The starting design is a 121-residue nanobody against a DUF169 domain-containing protein from Mailhella. Every structure here is a prediction, and effects on binding are computed from those models rather than measured.

Target sequence: MADYADMHAFLMRELRLMHEPVGIRFFFEAEELEAFRGRGLHVEPVRPLTFCQAELGARMEGLIVLLDMKKLWCTDARCVFGVDPVSEGVVRDLLRFGKDEAQVRRFVESKPCMKRAPLAVAFSPLRMQEGVPDVVHFCCDNMQAYHLVDDWIAVSDVHPFRPSLSINSAVCGGTAFSFLHGQANMTLACAGSYNSGKMERGEINVMIPGSHMEAVFSRMKERVEKTGGVSLTRSGQPFPGADICQNCPVIVFKKPAERPVK

Starting nanobody: QVQLVESGGRLVQTGGSLRLSCAASGDTSNLATFGWFRQAPGKEREFVAAIYQIIGLNYYADSVAGRFTISRDNAKNTVALQMNSLKPEDTAIYYCAAKDKYTPGNEFDYWGQGTQVTVSS

Residues are numbered sequentially along each chain, without an antibody numbering scheme. The binder's CDR2 lies across a target helix carrying L56, M60 and E61 and the neighbouring loop from V43 to L49. Binder residues Q53, I54 and I55 all form backbone hydrogen bonds to target E61. CDR3 meets target M60 to G62 and reaches over to M18, H19 and E20. This design is the first lead.

## K99R

Binder K99, in CDR3, hydrogen-bonds to the backbone of target M60 and rests against E61. Replacing it with arginine is predicted to be strongly deleterious. The variant has no reliable docked position, so the contacts offer no explanation. The charge is unchanged, and the bulkier tip may simply fit poorly in this starting arrangement.

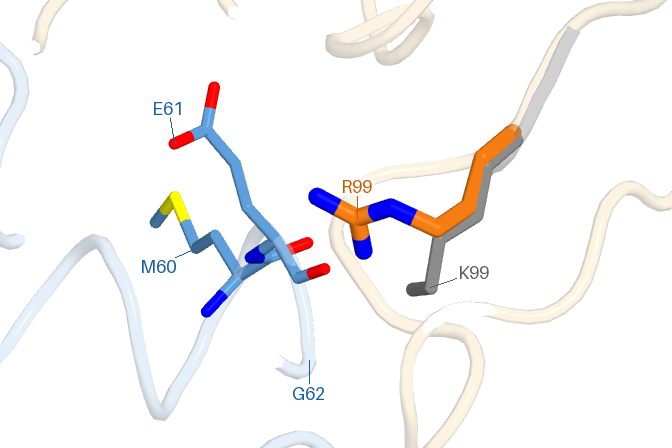
K99R overlaid on the lead's pose near target M60, E61 and G62, with the old side chain gray, the new one orange and target residues blue. Dashes in these pictures mark polar contacts in a single prediction; the text counts only contacts that most of the models share.

## I54V, K99R and P104L

K99R now comes with replacements of binder I54, which lies against target L56, M60 and E61, and P104, which grazes H8, M12, E20 and R127. The set is predicted to be strongly deleterious. No convincing complex forms, and since K99R does this alone, little can be learned about the other two.

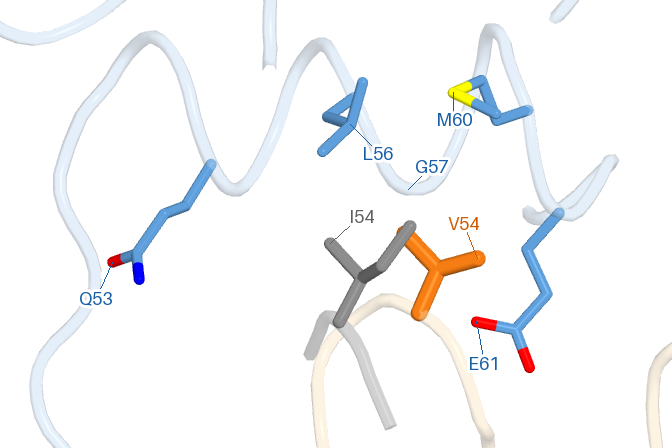
I54V beside target L56, G57, M60 and E61.

## K99A, G105A and N106Y

All three replacements fall in CDR3, where K99 bonds to target M60, the G105 backbone bonds to E20, and N106 touches G62. A strongly deleterious effect is predicted, with no dependable pose. Alanine cannot make the lysine's hydrogen bond, and the other two add bulk, but their effects cannot be separated.

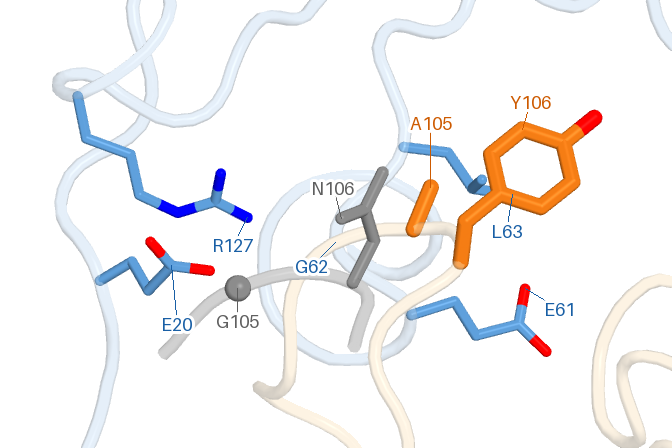
G105A and N106Y overlaid on the lead's pose near target E20, G62 and L63.

## A32Y

In CDR1, binder A32 only brushes target M60 and E61. Tyrosine here is predicted to be beneficial, and the variant becomes the current lead.

Y32 packs against E61 and the pose shifts. Binder T33 gains a hydrogen bond to E61, Y52 moves from E61 to target V43, and I55 meets target G57. Binder I54 loses its backbone bond to R47, and L57 leaves V43. The ring probably fills space that alanine left open, though the benefit may also come from the reseating.

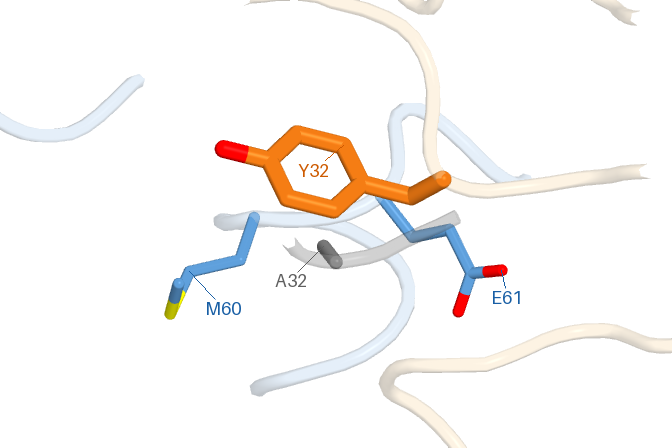
A32Y next to target M60 and E61.

## G56L

Binder G56, in CDR2, makes a backbone hydrogen bond to target R47 in the current lead. The prediction for leucine is deleterious. It reaches target L49, but the R47 bond disappears and neighbouring binder L57 comes away from P45 and R47. Despite some new packing elsewhere, the large side chain seems to disturb CDR2's close approach to this loop.

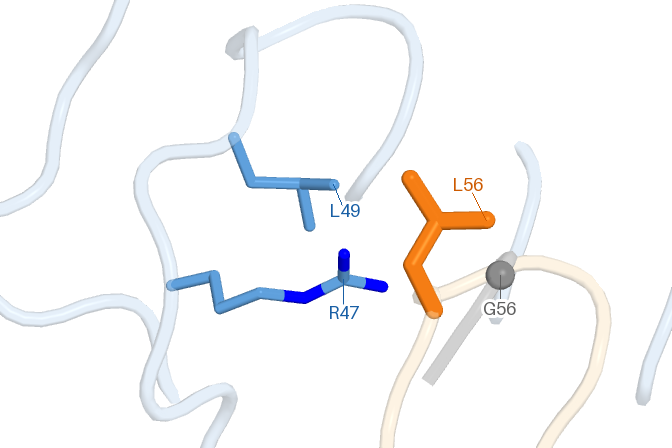
G56L with target R47 and L49.

## I55M

Binder I55 sits among target L49, G57, L63 and V65, with its backbone bonded to E61. Methionine is predicted to be deleterious. It keeps G57, V65 and the bond but gives up both leucines, which binder L57 and K99 now touch instead. Branched isoleucine likely fills this hydrophobic patch better than a slender, flexible chain.

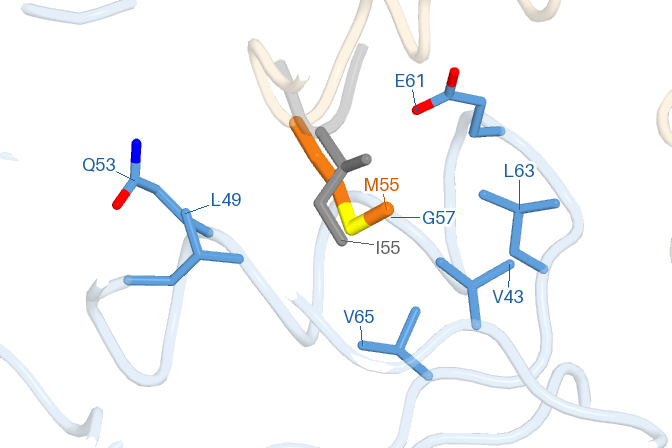
I55M among target L49, G57, E61, L63 and V65.

## I55N, G56Y and Y59M

Here I55 in the hydrophobic patch and G56 beside target R47 change along with binder Y59, which contacts target V43 and V46 and bonds to the E44 backbone. Together they are predicted to be strongly deleterious, and the nanobody finds no trustworthy placement. A polar group in the patch and a ring in place of glycine are both plausible causes, though neither is isolated.

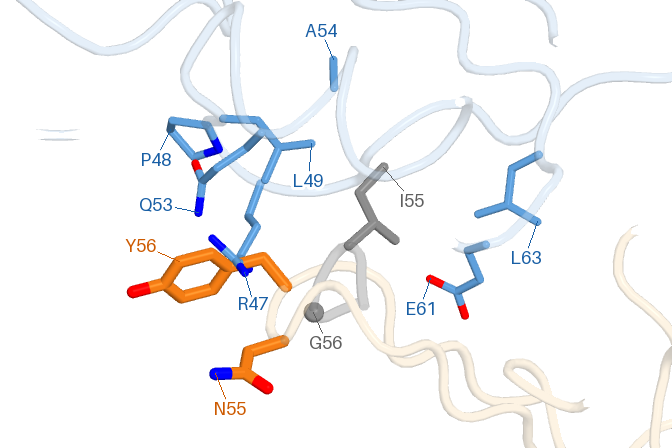
I55N and G56Y overlaid on the lead's pose near target R47, L49, E61 and L63.

## I51R, K99R and N106L

In the current lead, binder I51 has no consistent target contact, K99 only skims target G62, and N106 bonds to the backbone of H42. This combination is predicted to be beneficial, and all three replacements are carried forward.

R99 hydrogen-bonds to the backbones of target E61 and G62, L106 packs against V43, and R51 just reaches E61. Arginine's several donors suit backbone carbonyls and leucine suits a valine surface, but none can be credited individually. The contrast with K99R alone suggests that its effect depends on the shifted pose or the accompanying replacements.

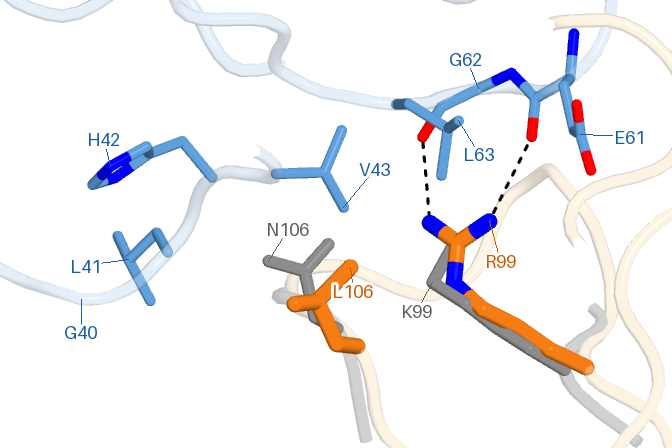
N106L and K99R with target H42, V43, E61 and G62.

## Y102N

Binder Y102 leans on target E20 and R127 and makes a backbone bond to R127. Asparagine is predicted to be neutral, leaving the lead unchanged. Both R127 interactions survive while the E20 contact goes, so the ring appears dispensable.

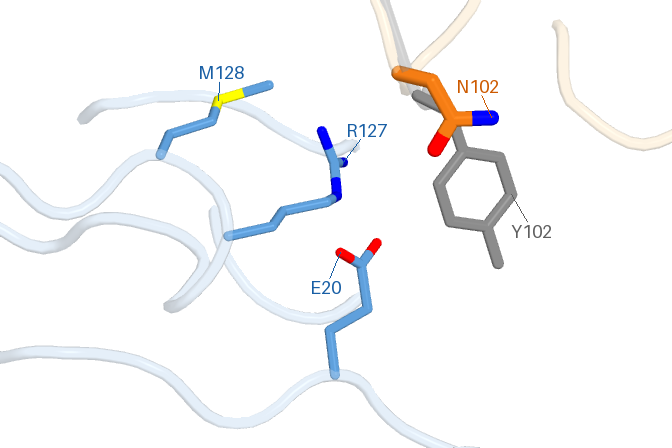
Y102N near target E20, R127 and M128.

## P104R

Binder P104 makes only glancing contact with target M128. With arginine, the predicted effect is neutral, and the lead stands. R104 forms a salt bridge with target E130, but such a pair at the edge may gain little over contact with water.

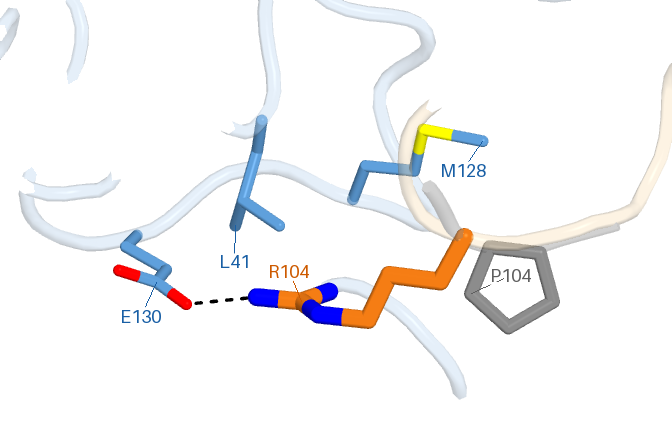
P104R with target L41, M128 and E130.

## Y59E

Binder Y59 bonds to the target E44 backbone and rests on V46. Glutamate is predicted to be neutral and is not kept. It has no lasting target contact, and nearby CDR2 packing rearranges, which suggests that the tyrosine contributes little.

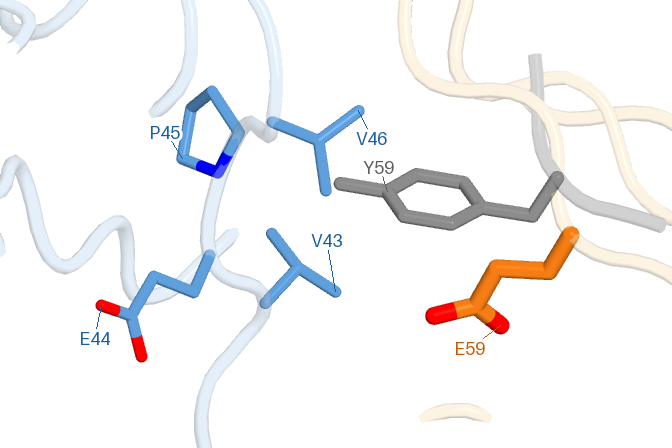
Y59E beside target V43, E44, P45 and V46.

## T103W

Binder T103, in CDR3, is barely within reach of target R127. The tryptophan variant comes out deleterious in the prediction. W103 also hardly meets R127, so the contacts do not account for the loss.

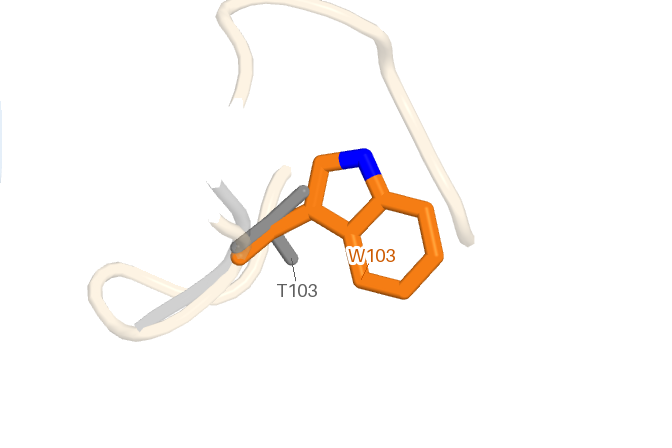
T103W, with no target residue close enough to be drawn.

## R99F

This replacement concerns binder R99, which bonds to the target backbone at E61 and G62. Phenylalanine is predicted to be strongly deleterious, yielding no credible pose. It cannot donate those hydrogen bonds, which probably help anchor CDR3 in the current lead.

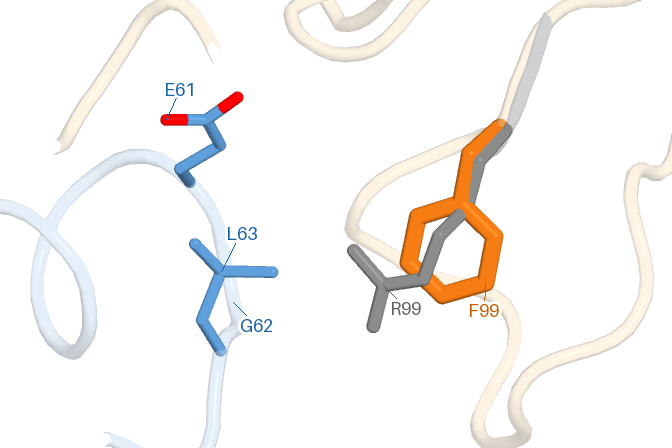
R99F overlaid on the lead's pose near target E61, G62 and L63.

## R51Y, Y52F and Q53H

In CDR2, R51 grazes target E61, Y52 packs against V43 and L63, and Q53 makes a backbone bond to E61. The net predicted effect is neutral, so the lead is retained. F52 keeps both hydrophobic contacts and adds E61, H53 preserves the backbone bond, and Y51 has no persistent contact. Unless the effects cancel, neither the tyrosine hydroxyl nor the other two original side chains seem essential.

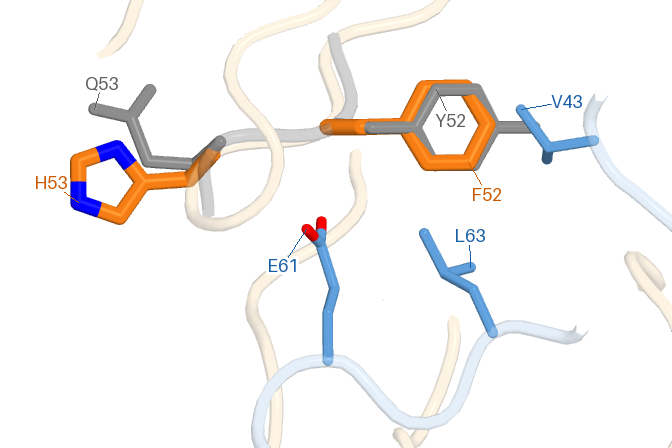
Y52F and Q53H with target V43, E61 and L63.

## Y52H

Binder Y52, against target V43 and L63, now changes alone. Histidine is predicted to be strongly deleterious, and docking becomes unreliable. Its smaller, more polar ring is probably a poor partner for these two aliphatic side chains.

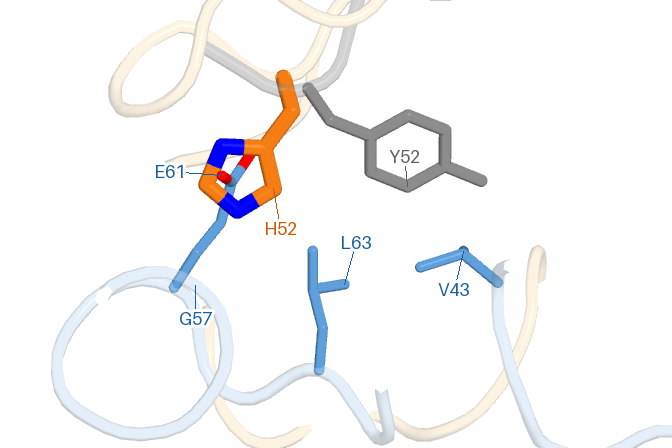
Y52H overlaid on the lead's pose near target V43, E61 and L63.

## Y52W, G56E and T103E

This variant alters binder Y52 on target V43 and L63, G56 at R47, and T103 near R127. The prediction is strongly deleterious. W52 keeps its partners and adds E61, while E103 only brushes G62 and R127. E56 bonds to target Q53 instead of R47, binder L57 also leaves R47, and I55 loses target G57 and V65. Added bulk may unseat CDR2, but no single replacement can be blamed.

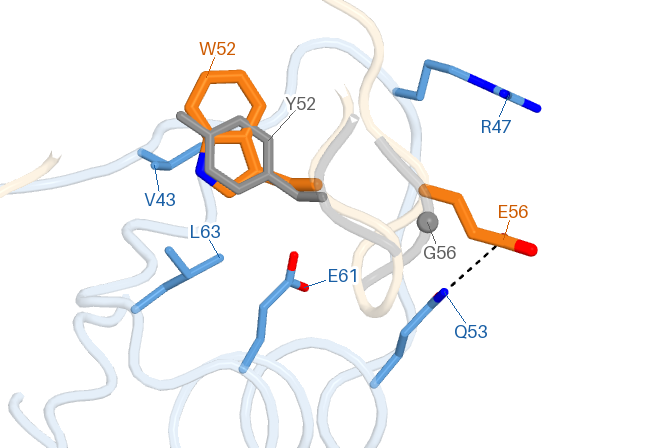
Y52W and G56E among target V43, R47, Q53, E61 and L63.

## Y32V, G56A and P104Y

Binder Y32 rests on target E61, G56 bonds to R47, and P104 skims M128. Replacing the three is predicted to be deleterious.

V32 and A56 keep those contacts, and Y104 packs against target L41 and M128 and bonds to E130. Binder I55 and T103 gain backbone bonds, but I55 loses target L49 and V65, and binder R99 comes close to the like-charged R127. These costs may outweigh the new contacts, though which replacement causes them is unclear.

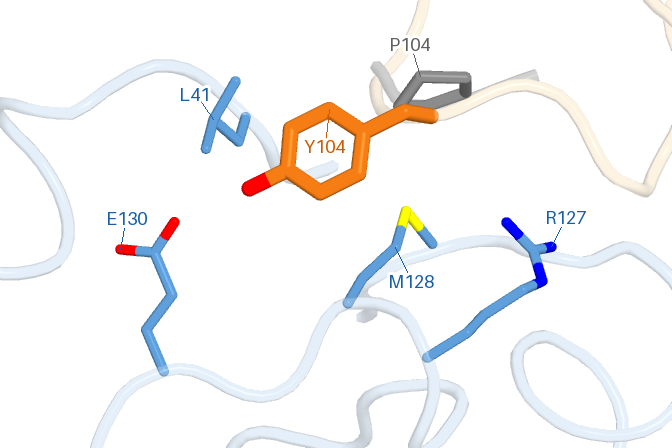
P104Y with target L41, R127, M128 and E130.

## Resulting design

The best design overall carries A32Y, I51R, K99R and N106L. It is predicted to bind far better than the start, with moderate confidence in the modelled interface.

Final nanobody: QVQLVESGGRLVQTGGSLRLSCAASGDTSNLYTFGWFRQAPGKEREFVAARYQIIGLNYYADSVAGRFTISRDNAKNTVALQMNSLKPEDTAIYYCAARDKYTPGLEFDYWGQGTQVTVSS

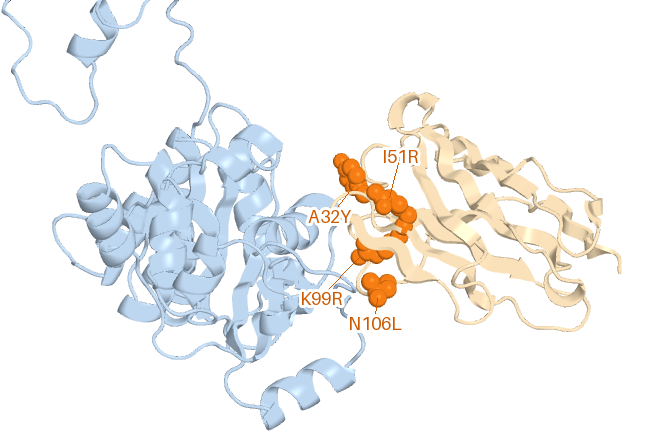
The whole final complex, with the target pale blue, the binder pale orange and side chains that differ from the start as orange spheres.

## What the target favors

The predictions favor a binder that surrounds target E61, with tyrosine at binder position 32, a hydrogen bond from T33, and backbone bonds from positions 53 to 55. Alongside, the target's hydrophobic surface suits isoleucine at 55, against L49, L63 and V65, and tyrosine or probably phenylalanine at 52, against V43 and L63. Glycine at 56 is favored beside target R47. Arginine at 99 suits the E61 and G62 backbone, but is supported only in the company of Y32, R51 and L106.

Binder positions 59, 102 and 104 tolerate the polar replacements tried, without predicted gain. The models argue against histidine at 52, methionine at 55, bulk at 56, phenylalanine at 99 and tryptophan at 103, and against trading the central CDR2 packing for extra contacts at the edge.